Q: The target is bacterial thioredoxin: MLDNGNFDQEILEKKNVALITFTADWCRPCLLQKPVIKNLAERYANRAVIESIDVDSHEELANRYGARTLPTTVLFAQGEIIETLAGYQSEEFLISYLDMILAEVAKAAQDS

The starting antibody Fv, numbered sequentially along each chain, is: VH: EVQLQESGTELVKPGASVKISCKASGYLFRLSPQHWVKQRPEQGLEWIGYIRPFNGRIKYNEKFKVKATLTADQSSSTAYMQLNSLTSEDSAVYFCKRDLFGKSKKDYWGQGTTLTVSS VL: DIELTQSPSSLSASLGGKVTITCKASQDVAYWFGWYQHKPGKGPRLLIHYVKELQPGIPSRFRGSGSGRDYSFSISNLEGGDIATYYCLQWLTGETFGGGTKLEIK

In silico complex, binder last:
Amino acid sequence: MLDNGNFDQEILEKKNVALITFTADWCRPCLLQKPVIKNLAERYANRAVIESIDVDSHEELANRYGARTLPTTVLFAQGEIIETLAGYQSEEFLISYLDMILAEVAKAAQDS
Amino acid sequence: EVQLQESGTELVKPGASVKISCKASGYLFRLSPQHWVKQRPEQGLEWIGYIRPFNGRIKYNEKFKVKATLTADQSSSTAYMQLNSLTSEDSAVYFCKRDLFGKSKKDYWGQGTTLTVSS
Amino acid sequence: DIELTQSPSSLSASLGGKVTITCKASQDVAYWFGWYQHKPGKGPRLLIHYVKELQPGIPSRFRGSGSGRDYSFSISNLEGGDIATYYCLQWLTGETFGGGTKLEIK
């Protein structure tokens, strides 16, 4: 469970593959994104960090990652941002992107 | 570690094309945008564009959209920039660089490729 | 595309002094903003990431600040090694460099 106190450790320092979606309760497109994020969290359990962050209670993180259009989805790997995606994203697209990131991270680990 | 090795200095005639290479190692090349920057003393640093190697997605600075063509070869971890219809205005040092992101803050640039366009 | 308007285009200052450079973006760039140093004969060097985060090895006399569209960069206790051209940079969408500020000492 990510918050202001552990985000840097869990995402940037531990270098987890992550999909982080910035949302708000007043954001109607975020309602469509929520079940997608839930399904991804189940699918990628133990393989990637998949979480939503409420912008109204996490202003510093939202500002840091430019979450002005909601929802905004940020993909991380190796302590780095891989992609920032504005607006609703389909489950199929996010699965494809996450699988590519995981494959590339696995290849890098084999070479080291 | 992270390395970006560019092709050597080029001397070319006006109207020709040139293709500059940038071989990358030590990071997630396929997933990281590869950027190109033009440097001239009077115009400073100008961003040309990036390419994301794994899917070929490209974004150009509008000033360079016709002038430059970005490609990447994932198997050799090499990014390329072709410059077309060369004029003296294209004489510059060209850098490739890794994308800026996160708190993982290392900034990596190639050594630069000097292009001279003269008749 | 996002434009960055950097001021001034050149500065002259004394050793031990302080300078301030400003940069205005055509739209809000949030934390996707930083500052580069470029010395003749060397490649550009990132000094400040995420508006105010110093890169490793950069002394605290370099400072960045700002938000939204308005950003500032200062160098205190100027040294001869600070002679360079300084650029603001955004990377919210693509990358855009400011026009640069040439700093001369004395």
């Amino acid at each position: 469970m990510l918050d202001n106190g552990n985000f840097d450790q869990e995402i940037l320092e531990k270098k987890n593959v992550a999909l982080i979606t910035f949302t708000a309760d007043w954001c109607r497109p975020c309602l469509l994104q929520k079940p997608v994020i839930k399904n991804l969290a189940e699918r990628y359990a133990n393989r990637a960090v998949i979480e939503s962050i409420d912008v109204d209670s996490h202003e510093e993180l939202a500002n840091r990652y430019g979450a002005r259009t909601l929802p905004t989805t940020v993909l991380f790997a190796q302590g780095e941002i891989i992609e920032t995606l504005a607006g609703y994203q389909s489950e199929e697209f996010l699965i494809s992107y996450l699988d590519m990131i995981l494959a590339e991270v696995a290849k890098a680990a084999q070479d080291s | 570690e992270v390395q970006l090795q560019e092709s050597g200095t080029e001397l070319v005639k006006p109207g020709a094309s040139v293709k500059i290479s940038c071989k990358a190692s030590g990071y997630l090349f396929r997933l990281s945008p590869q950027h190109w920057v033009k440097q001239r003393p009077e115009q400073g640093l100008e961003w040309i564009g990036y390419i994301r190697p794994f899917n070929g997605r490209i974004k150009y600075n509008e000033k360079f959209k016709v002038k430059a063509t970005l490609t990447a070869d994932q198997s050799s971890s090499t990014a390329y920039m072709q410059l077309n219809s060369l004029t003296s205005e294209d004489s510059a040092v060209y850098f490739c660089k890794r994308d800026l992101f996160g708190k993982s803050k290392k900034d990596y640039w190639g050594q630069g490729t000097t292009l001279t366009v003269s008749s | 595309d996002i434009e960055l308007t950097q001021s001034p285009s050149s500065l002259s200052a004394s050793l031990g002094g302080k300078v301030t450079i400003t940069c205005k973006a055509s739209q809000d760039v949030a934390y996707w903003f930083g500052w580069y140093q470029h010395k003749p004969g060397k490649g550009p060097r990132l000094l400040i990431h995420y508006v105010k985060e110093l890169q490793p090895g950069i002394p605290s006399r370099f400072r960045g600040s700002g938000s939204g569209r308005d950003y500032s960069f200062s160098i205190s206790n100027l040294e001869g090694g600070d002679i360079a051209t300084y650029y603001c940079l955004q990377w919210l969408t693509g990358e855009t460099f400011g026009g640069g500020t040439k700093l001369e000492i004395k």

A: Every structure and binding effect discussed here is computed rather than measured.

Q: How would heavy R30H with heavy R52Y change the interaction with the target?

A: It is predicted to weaken it. In the parent, heavy Arg30 forms a salt bridge with target Glu104, while heavy Arg52 pairs with target Glu83 and hydrogen-bonds to the Ile82 backbone. The mutant cannot be placed reliably, perhaps because neither replacement offers a dependable positive charge.

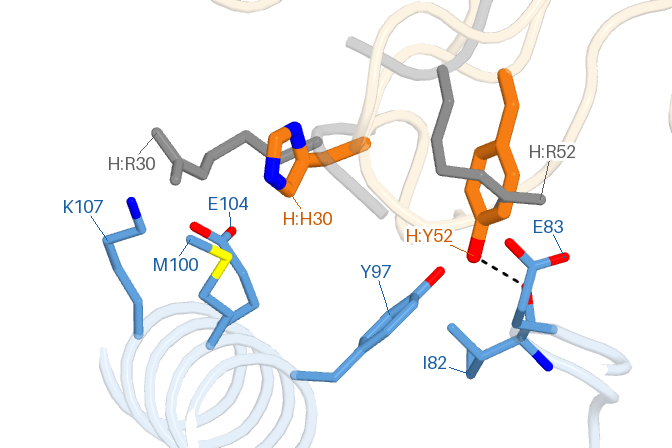
Heavy R52Y and R30H near target Ile82, Glu83 and Glu104, with old side chains gray, new ones orange and target residues blue. Throughout, dashed lines are the polar contacts of just the one model drawn; the text goes by what most predictions agree on, which may be fewer bonds.

Q: Do heavy R52G and light Y50H leave binding unchanged?

A: No, predicted binding goes down. Glycine removes the side chain that reaches target Glu83, and histidine replaces a ring resting on target Arg64. The pose becomes uncertain, and either mutation could be responsible.

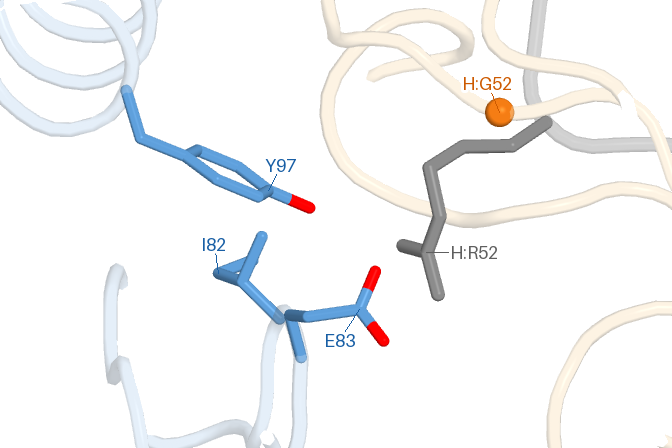
Heavy R52G beside target Ile82, Glu83 and Tyr97.

Q: Is the heavy L28H, F54Y mutant an improvement over the parent?

A: No, it is a predicted step backward, with no clear pose. Heavy Leu28 lies against target Gln78, and heavy Phe54 against target Tyr97 and Met100. Both replacements add polarity, which may disturb that packing.

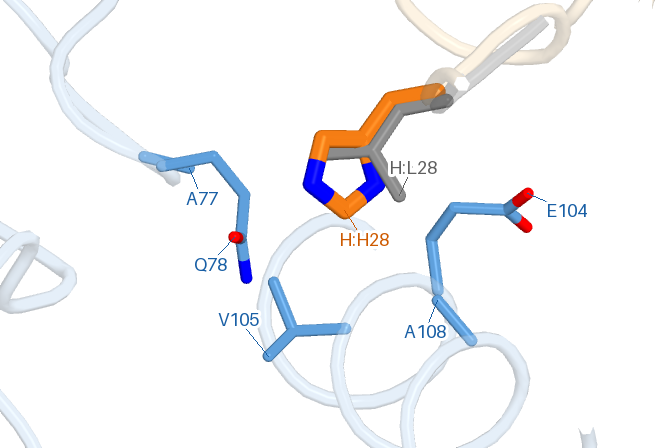
Heavy L28H near target Gln78 and Ala108, overlaid on the parent's pose.

Q: What is the expected outcome of heavy F101R with light W32E?

A: Probably improved binding, and this mutant becomes the parent. Both original rings pack against target Ile81. Heavy Arg101 only grazes target Ile81 and Thr84, and light Glu32 brushes target Arg64. Opposite charges may help there, but such faint contacts do not explain the gain.

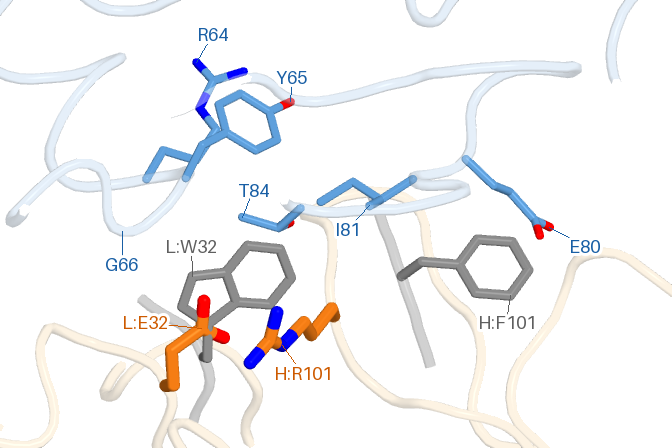
Heavy F101R and light W32E around target Arg64, Ile81 and Thr84.

Q: Can I order heavy L100K, heavy G102S and light E53K without worrying about losing binding?

A: No, binding is predicted to drop. Heavy Leu100 and light Glu53 have no lasting target contact, and heavy Gly102 just skims target Ile81. The mutant has no reliable pose, and the contacts leave the cause open.

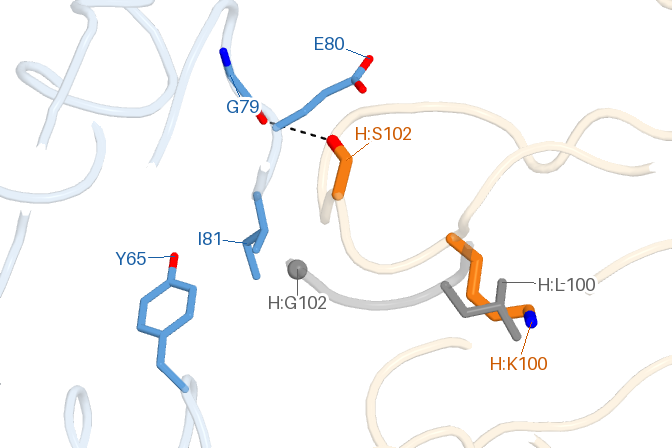
Heavy G102S and L100K near target Glu80 and Ile81.

Q: How would heavy F54I, G102S and K103R change the interaction?

A: They likely wouldn't change it, according to the prediction, so the parent stays. Heavy Ile54 keeps target Met100 but loses Tyr97, while heavy Ser102 gains packing on target Glu80. Heavy Arg103 stays against target Arg64 but lacks the lysine's salt bridge to target Asp8. Gains and losses may cancel.

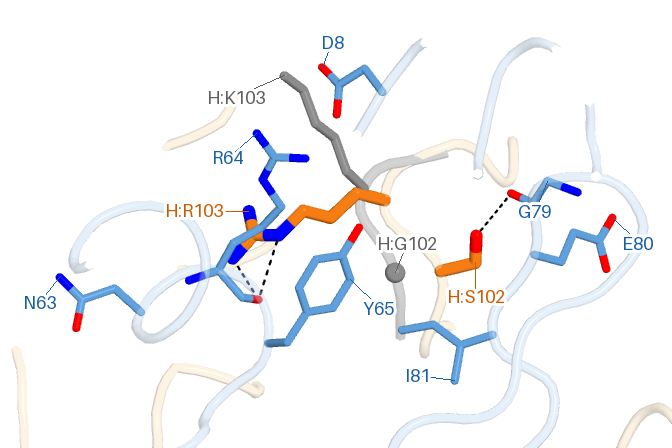
Heavy K103R and G102S near target Asp8, Arg64 and Glu80.

Q: Do light Y31K and L92Y leave binding unchanged?

A: No, computed binding goes down and the pose is unresolved. Light Tyr31 rests on target Asn63, whereas light Leu92 has no consistent contact. Swapping the ring for a positive charge near target Arg64 could be the cost.

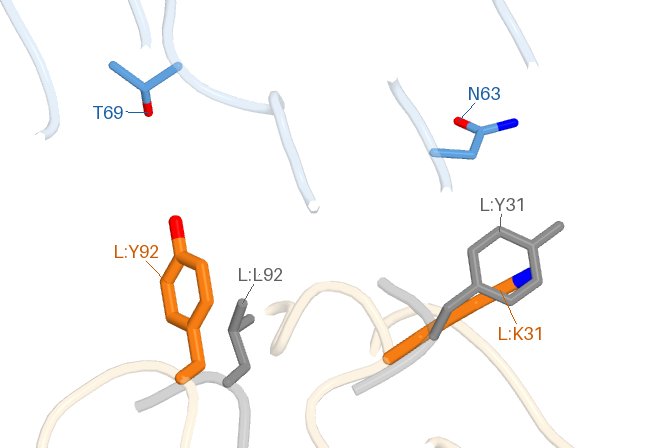
Light Y31K and L92Y with target Asn63 and Thr69.

Q: Is heavy L100K with G102S an improvement over the parent?

A: No, it is predicted to be a step backward, again without a settled pose, so the earlier loss does not require light E53K. Since Ser102 also appears in a neutral mutant, Lys100 is the likelier culprit, possibly by unsettling CDR-H3.

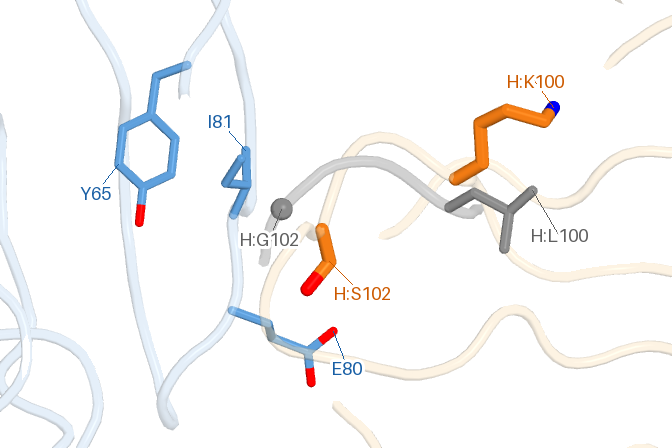
Heavy G102S and L100K beside target Tyr65, Glu80 and Ile81.

Q: What is the expected outcome of heavy R52L with light L92Y?

A: Probably greatly diminished binding. Leucine can supply neither the salt bridge to target Glu83 nor the hydrogen bond to the Ile82 backbone. With no trustworthy pose, the part played by light Tyr92 is unclear.

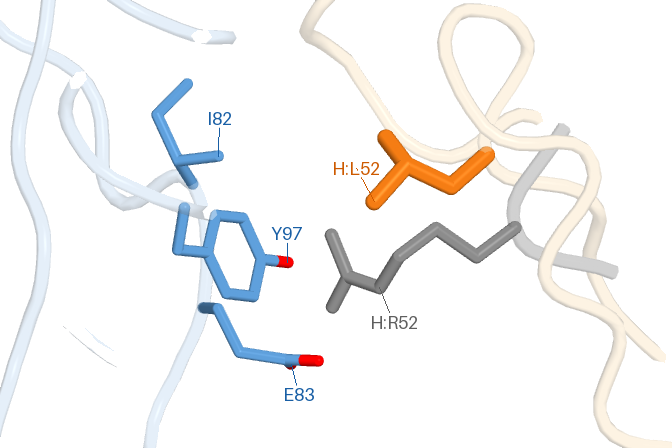
Heavy R52L facing target Ile82 and Glu83.

Q: Can I order heavy L28I, F54I and K103R without worrying about losing binding?

A: Yes, predicted binding improves, and this is the new parent. Heavy Ile28 adds target Ala108 to its Gln78 contact, and heavy Ile54 adds target Ile101 to Tyr97 and Met100. Heavy Arg103 again gives up target Asp8. Broader hydrophobic packing on the helix may explain the gain, though no mutation is isolated.

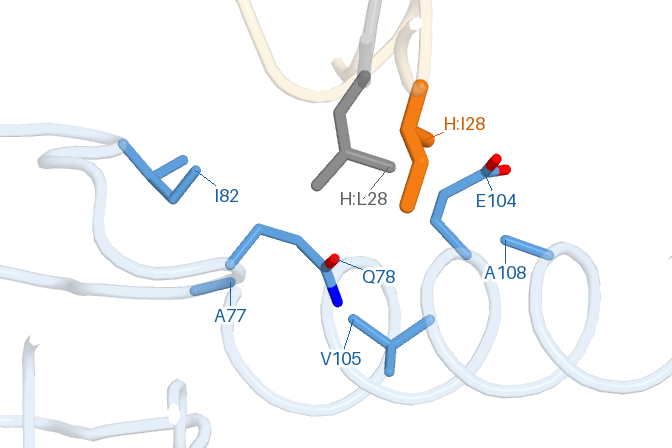
Heavy L28I near target Gln78 and Ala108.

Q: How would heavy L31A with light Y31G change the interaction?

A: It would weaken it sharply in the prediction, leaving no dependable pose. Heavy Leu31 nestles among target Ile82, Ile101 and Glu104, and light Tyr31 covers target Asn63 and Arg64. Shrinking both presumably strips packing from two separate patches.

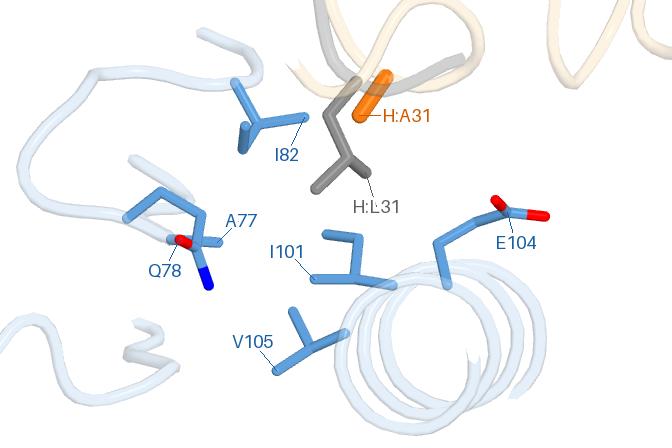
Heavy L31A near target Ile82, Ile101 and Glu104, overlaid on the parent's pose.

Q: Do heavy I54E and light D28E leave binding unchanged?

A: No, predicted binding falls steeply and the placement is uncertain. Light Asp28 pairs with target Arg68, and glutamate preserves that charge. Heavy Glu54 is more suspect, since it brings a charge to the hydrophobic patch of target Tyr97, Met100 and Ile101.

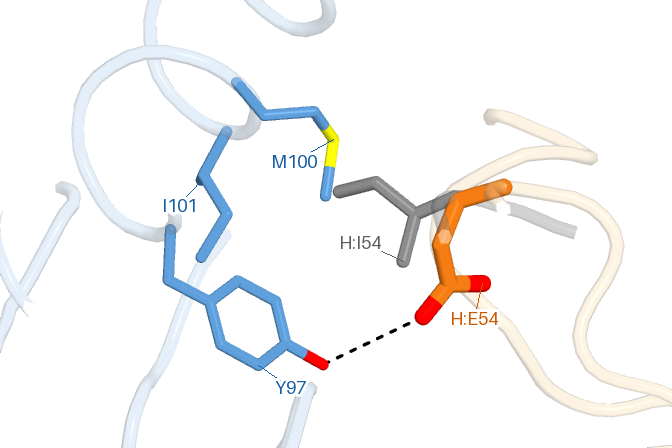
Heavy I54E beside target Tyr97, Met100 and Ile101.

Q: Is the heavy I54W, R57N, S104Y mutant an improvement over the parent?

A: No, it is a predicted step backward. Heavy Trp54 hydrogen-bonds to target Tyr97 but loses Ile101, and heavy Asn57 gives up a salt bridge to target Glu83. Heavy Tyr104 reaches target Leu12, whereas serine only brushes Glu80. The new contacts apparently fail to repay the losses.

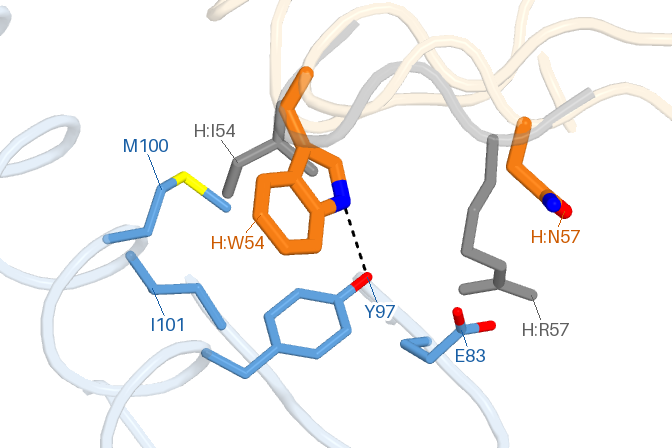
Heavy I54W and R57N near target Glu83, Tyr97, Met100 and Ile101.

Q: What is the expected outcome of heavy G102E with S104V?

A: Probably diminished binding. Heavy Glu102 trades a glancing contact with target Ile81 for equally faint ones with Leu12, Gly79 and Glu80, and heavy Val104 loses touch with the target. Repulsion from target Glu80 is a plausible cause.

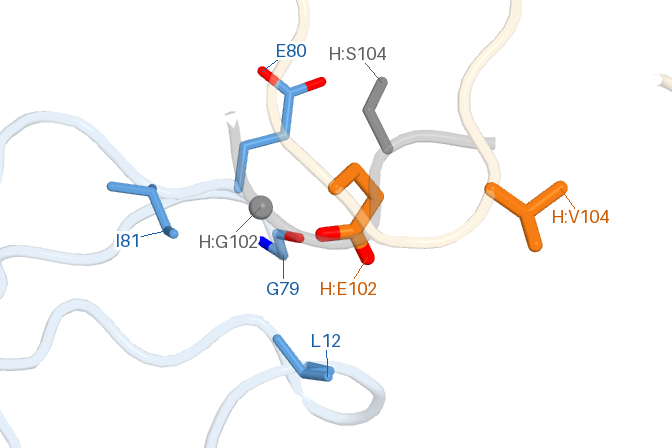
Heavy G102E and S104V near target Leu12, Gly79, Glu80 and Ile81.

Q: Can I order heavy I28T with light L92Y without worrying about losing binding?

A: Yes, binding is predicted to improve greatly, making this the parent. Heavy Thr28 exchanges packing on target Gln78 and Ala108 for a hydrogen bond to Gln78. Light Tyr92 now lies against target Arg68, as does light Ala30, and heavy Arg101 settles onto target Thr84. Aromatic rings suit arginine, but Tyr92 also appears in two losing mutants, so any benefit seems to depend on context.

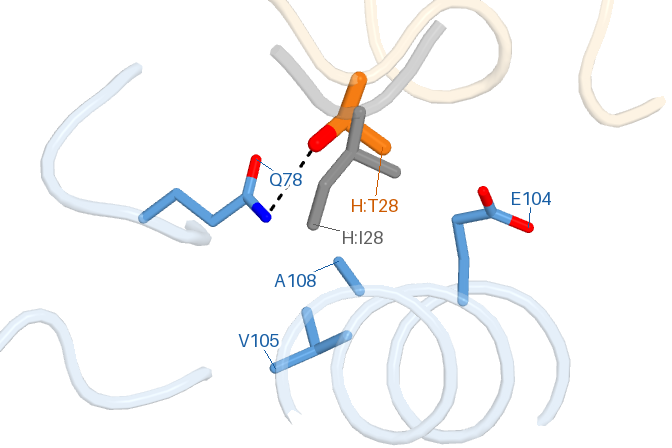
Heavy I28T beside target Gln78 and Ala108.

Q: How would heavy R52L, heavy G102S and light T93D change the interaction?

A: They are predicted to weaken it greatly. Heavy Leu52 packs on target Ile82 and Glu83, but the hydrogen bond and salt bridge are gone. Heavy Ser102 meets target Glu80, and light Asp93 makes no stable contact. New polar bonds, from heavy Asn55 to target Tyr97 and heavy Lys105 to target Glu80, apparently cannot compensate.

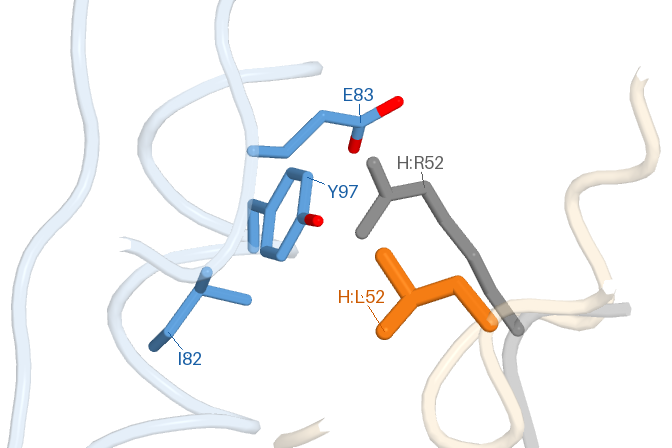
Heavy R52L with target Ile82, Glu83 and Tyr97.

Q: Do heavy R52L and light K52S leave binding unchanged?

A: No, modelled binding goes far down. Light position 52 has no regular target contact either way, while heavy Leu52 retains only packing on target Glu83. Heavy Ile54 also loses target Tyr97, and heavy Arg101 loses target Thr84. Every mutant lacking heavy Arg52 fares worse, suggesting that it anchors the interface.

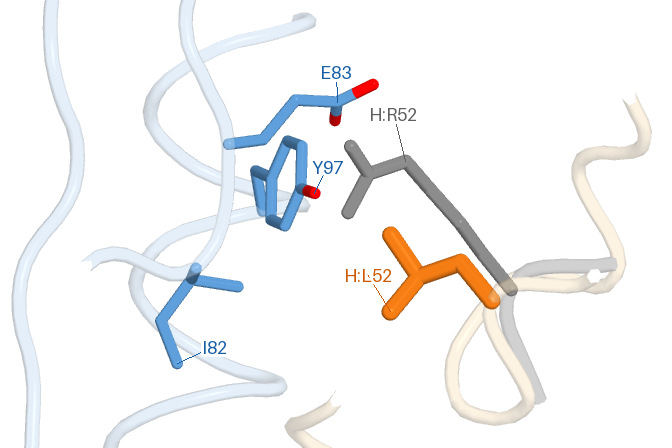
Heavy R52L near target Ile82, Glu83 and Tyr97.

Q: Is heavy T28S with L31F an improvement over the parent?

A: No, it is a large predicted step backward, without a convincing pose. Serine keeps a hydroxyl that could bond to target Gln78. Phenylalanine may fit poorly where leucine sits among target Ile82, Ile101 and Glu104, though the two effects cannot be separated.

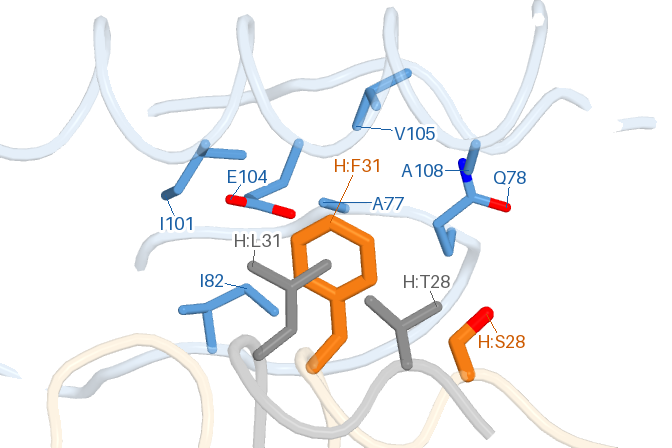
Heavy L31F and T28S near target Gln78, Ile82, Ile101 and Glu104.

Q: Which design comes out best overall?

A: The one carrying heavy L28T, F54I, F101R and K103R with light W32E and L92Y. It has a confidently modelled interface and is predicted to bind far better than the start: VH: EVQLQESGTELVKPGASVKISCKASGYTFRLSPQHWVKQRPEQGLEWIGYIRPINGRIKYNEKFKVKATLTADQSSSTAYMQLNSLTSEDSAVYFCKRDLRGRSKKDYWGQGTTLTVSS VL: DIELTQSPSSLSASLGGKVTITCKASQDVAYEFGWYQHKPGKGPRLLIHYVKELQPGIPSRFRGSGSGRDYSFSISNLEGGDIATYYCLQWYTGETFGGGTKLEIK

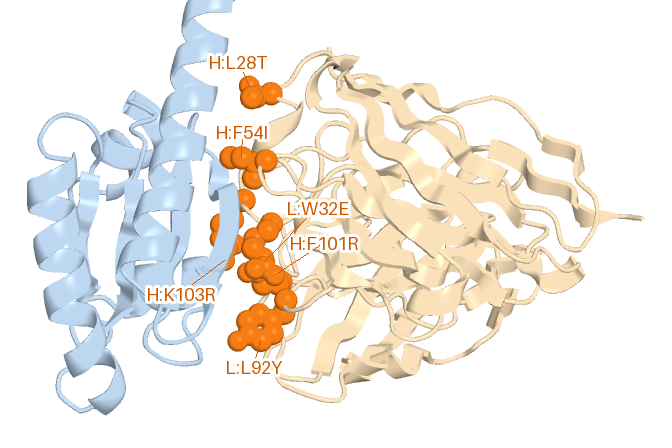
The whole final complex, with the target pale blue, the binder pale orange and side chains that differ from the start as orange spheres.

Q: What does this target want from a binder?

A: The predictions favor positive charges facing its acidic residues: heavy Arg52 and Arg57 at target Glu83, heavy Arg30 at target Glu104, and heavy Arg98 at target Glu80. They favor medium aliphatic side chains, heavy Leu31 and Ile54, on the patch formed by target Ile82, Tyr97, Met100 and Ile101. At the edges, the best design places heavy Thr28 at target Gln78, light Tyr31 at target Asn63, and light Asp28 and Tyr92 at target Arg68.

Although every mutation comes with others, the predictions argue most consistently against replacing heavy Arg52. They also disfavor resizing heavy Leu31, shrinking light Tyr31, and putting lysine at heavy 100 or an acid at heavy 54 or 102.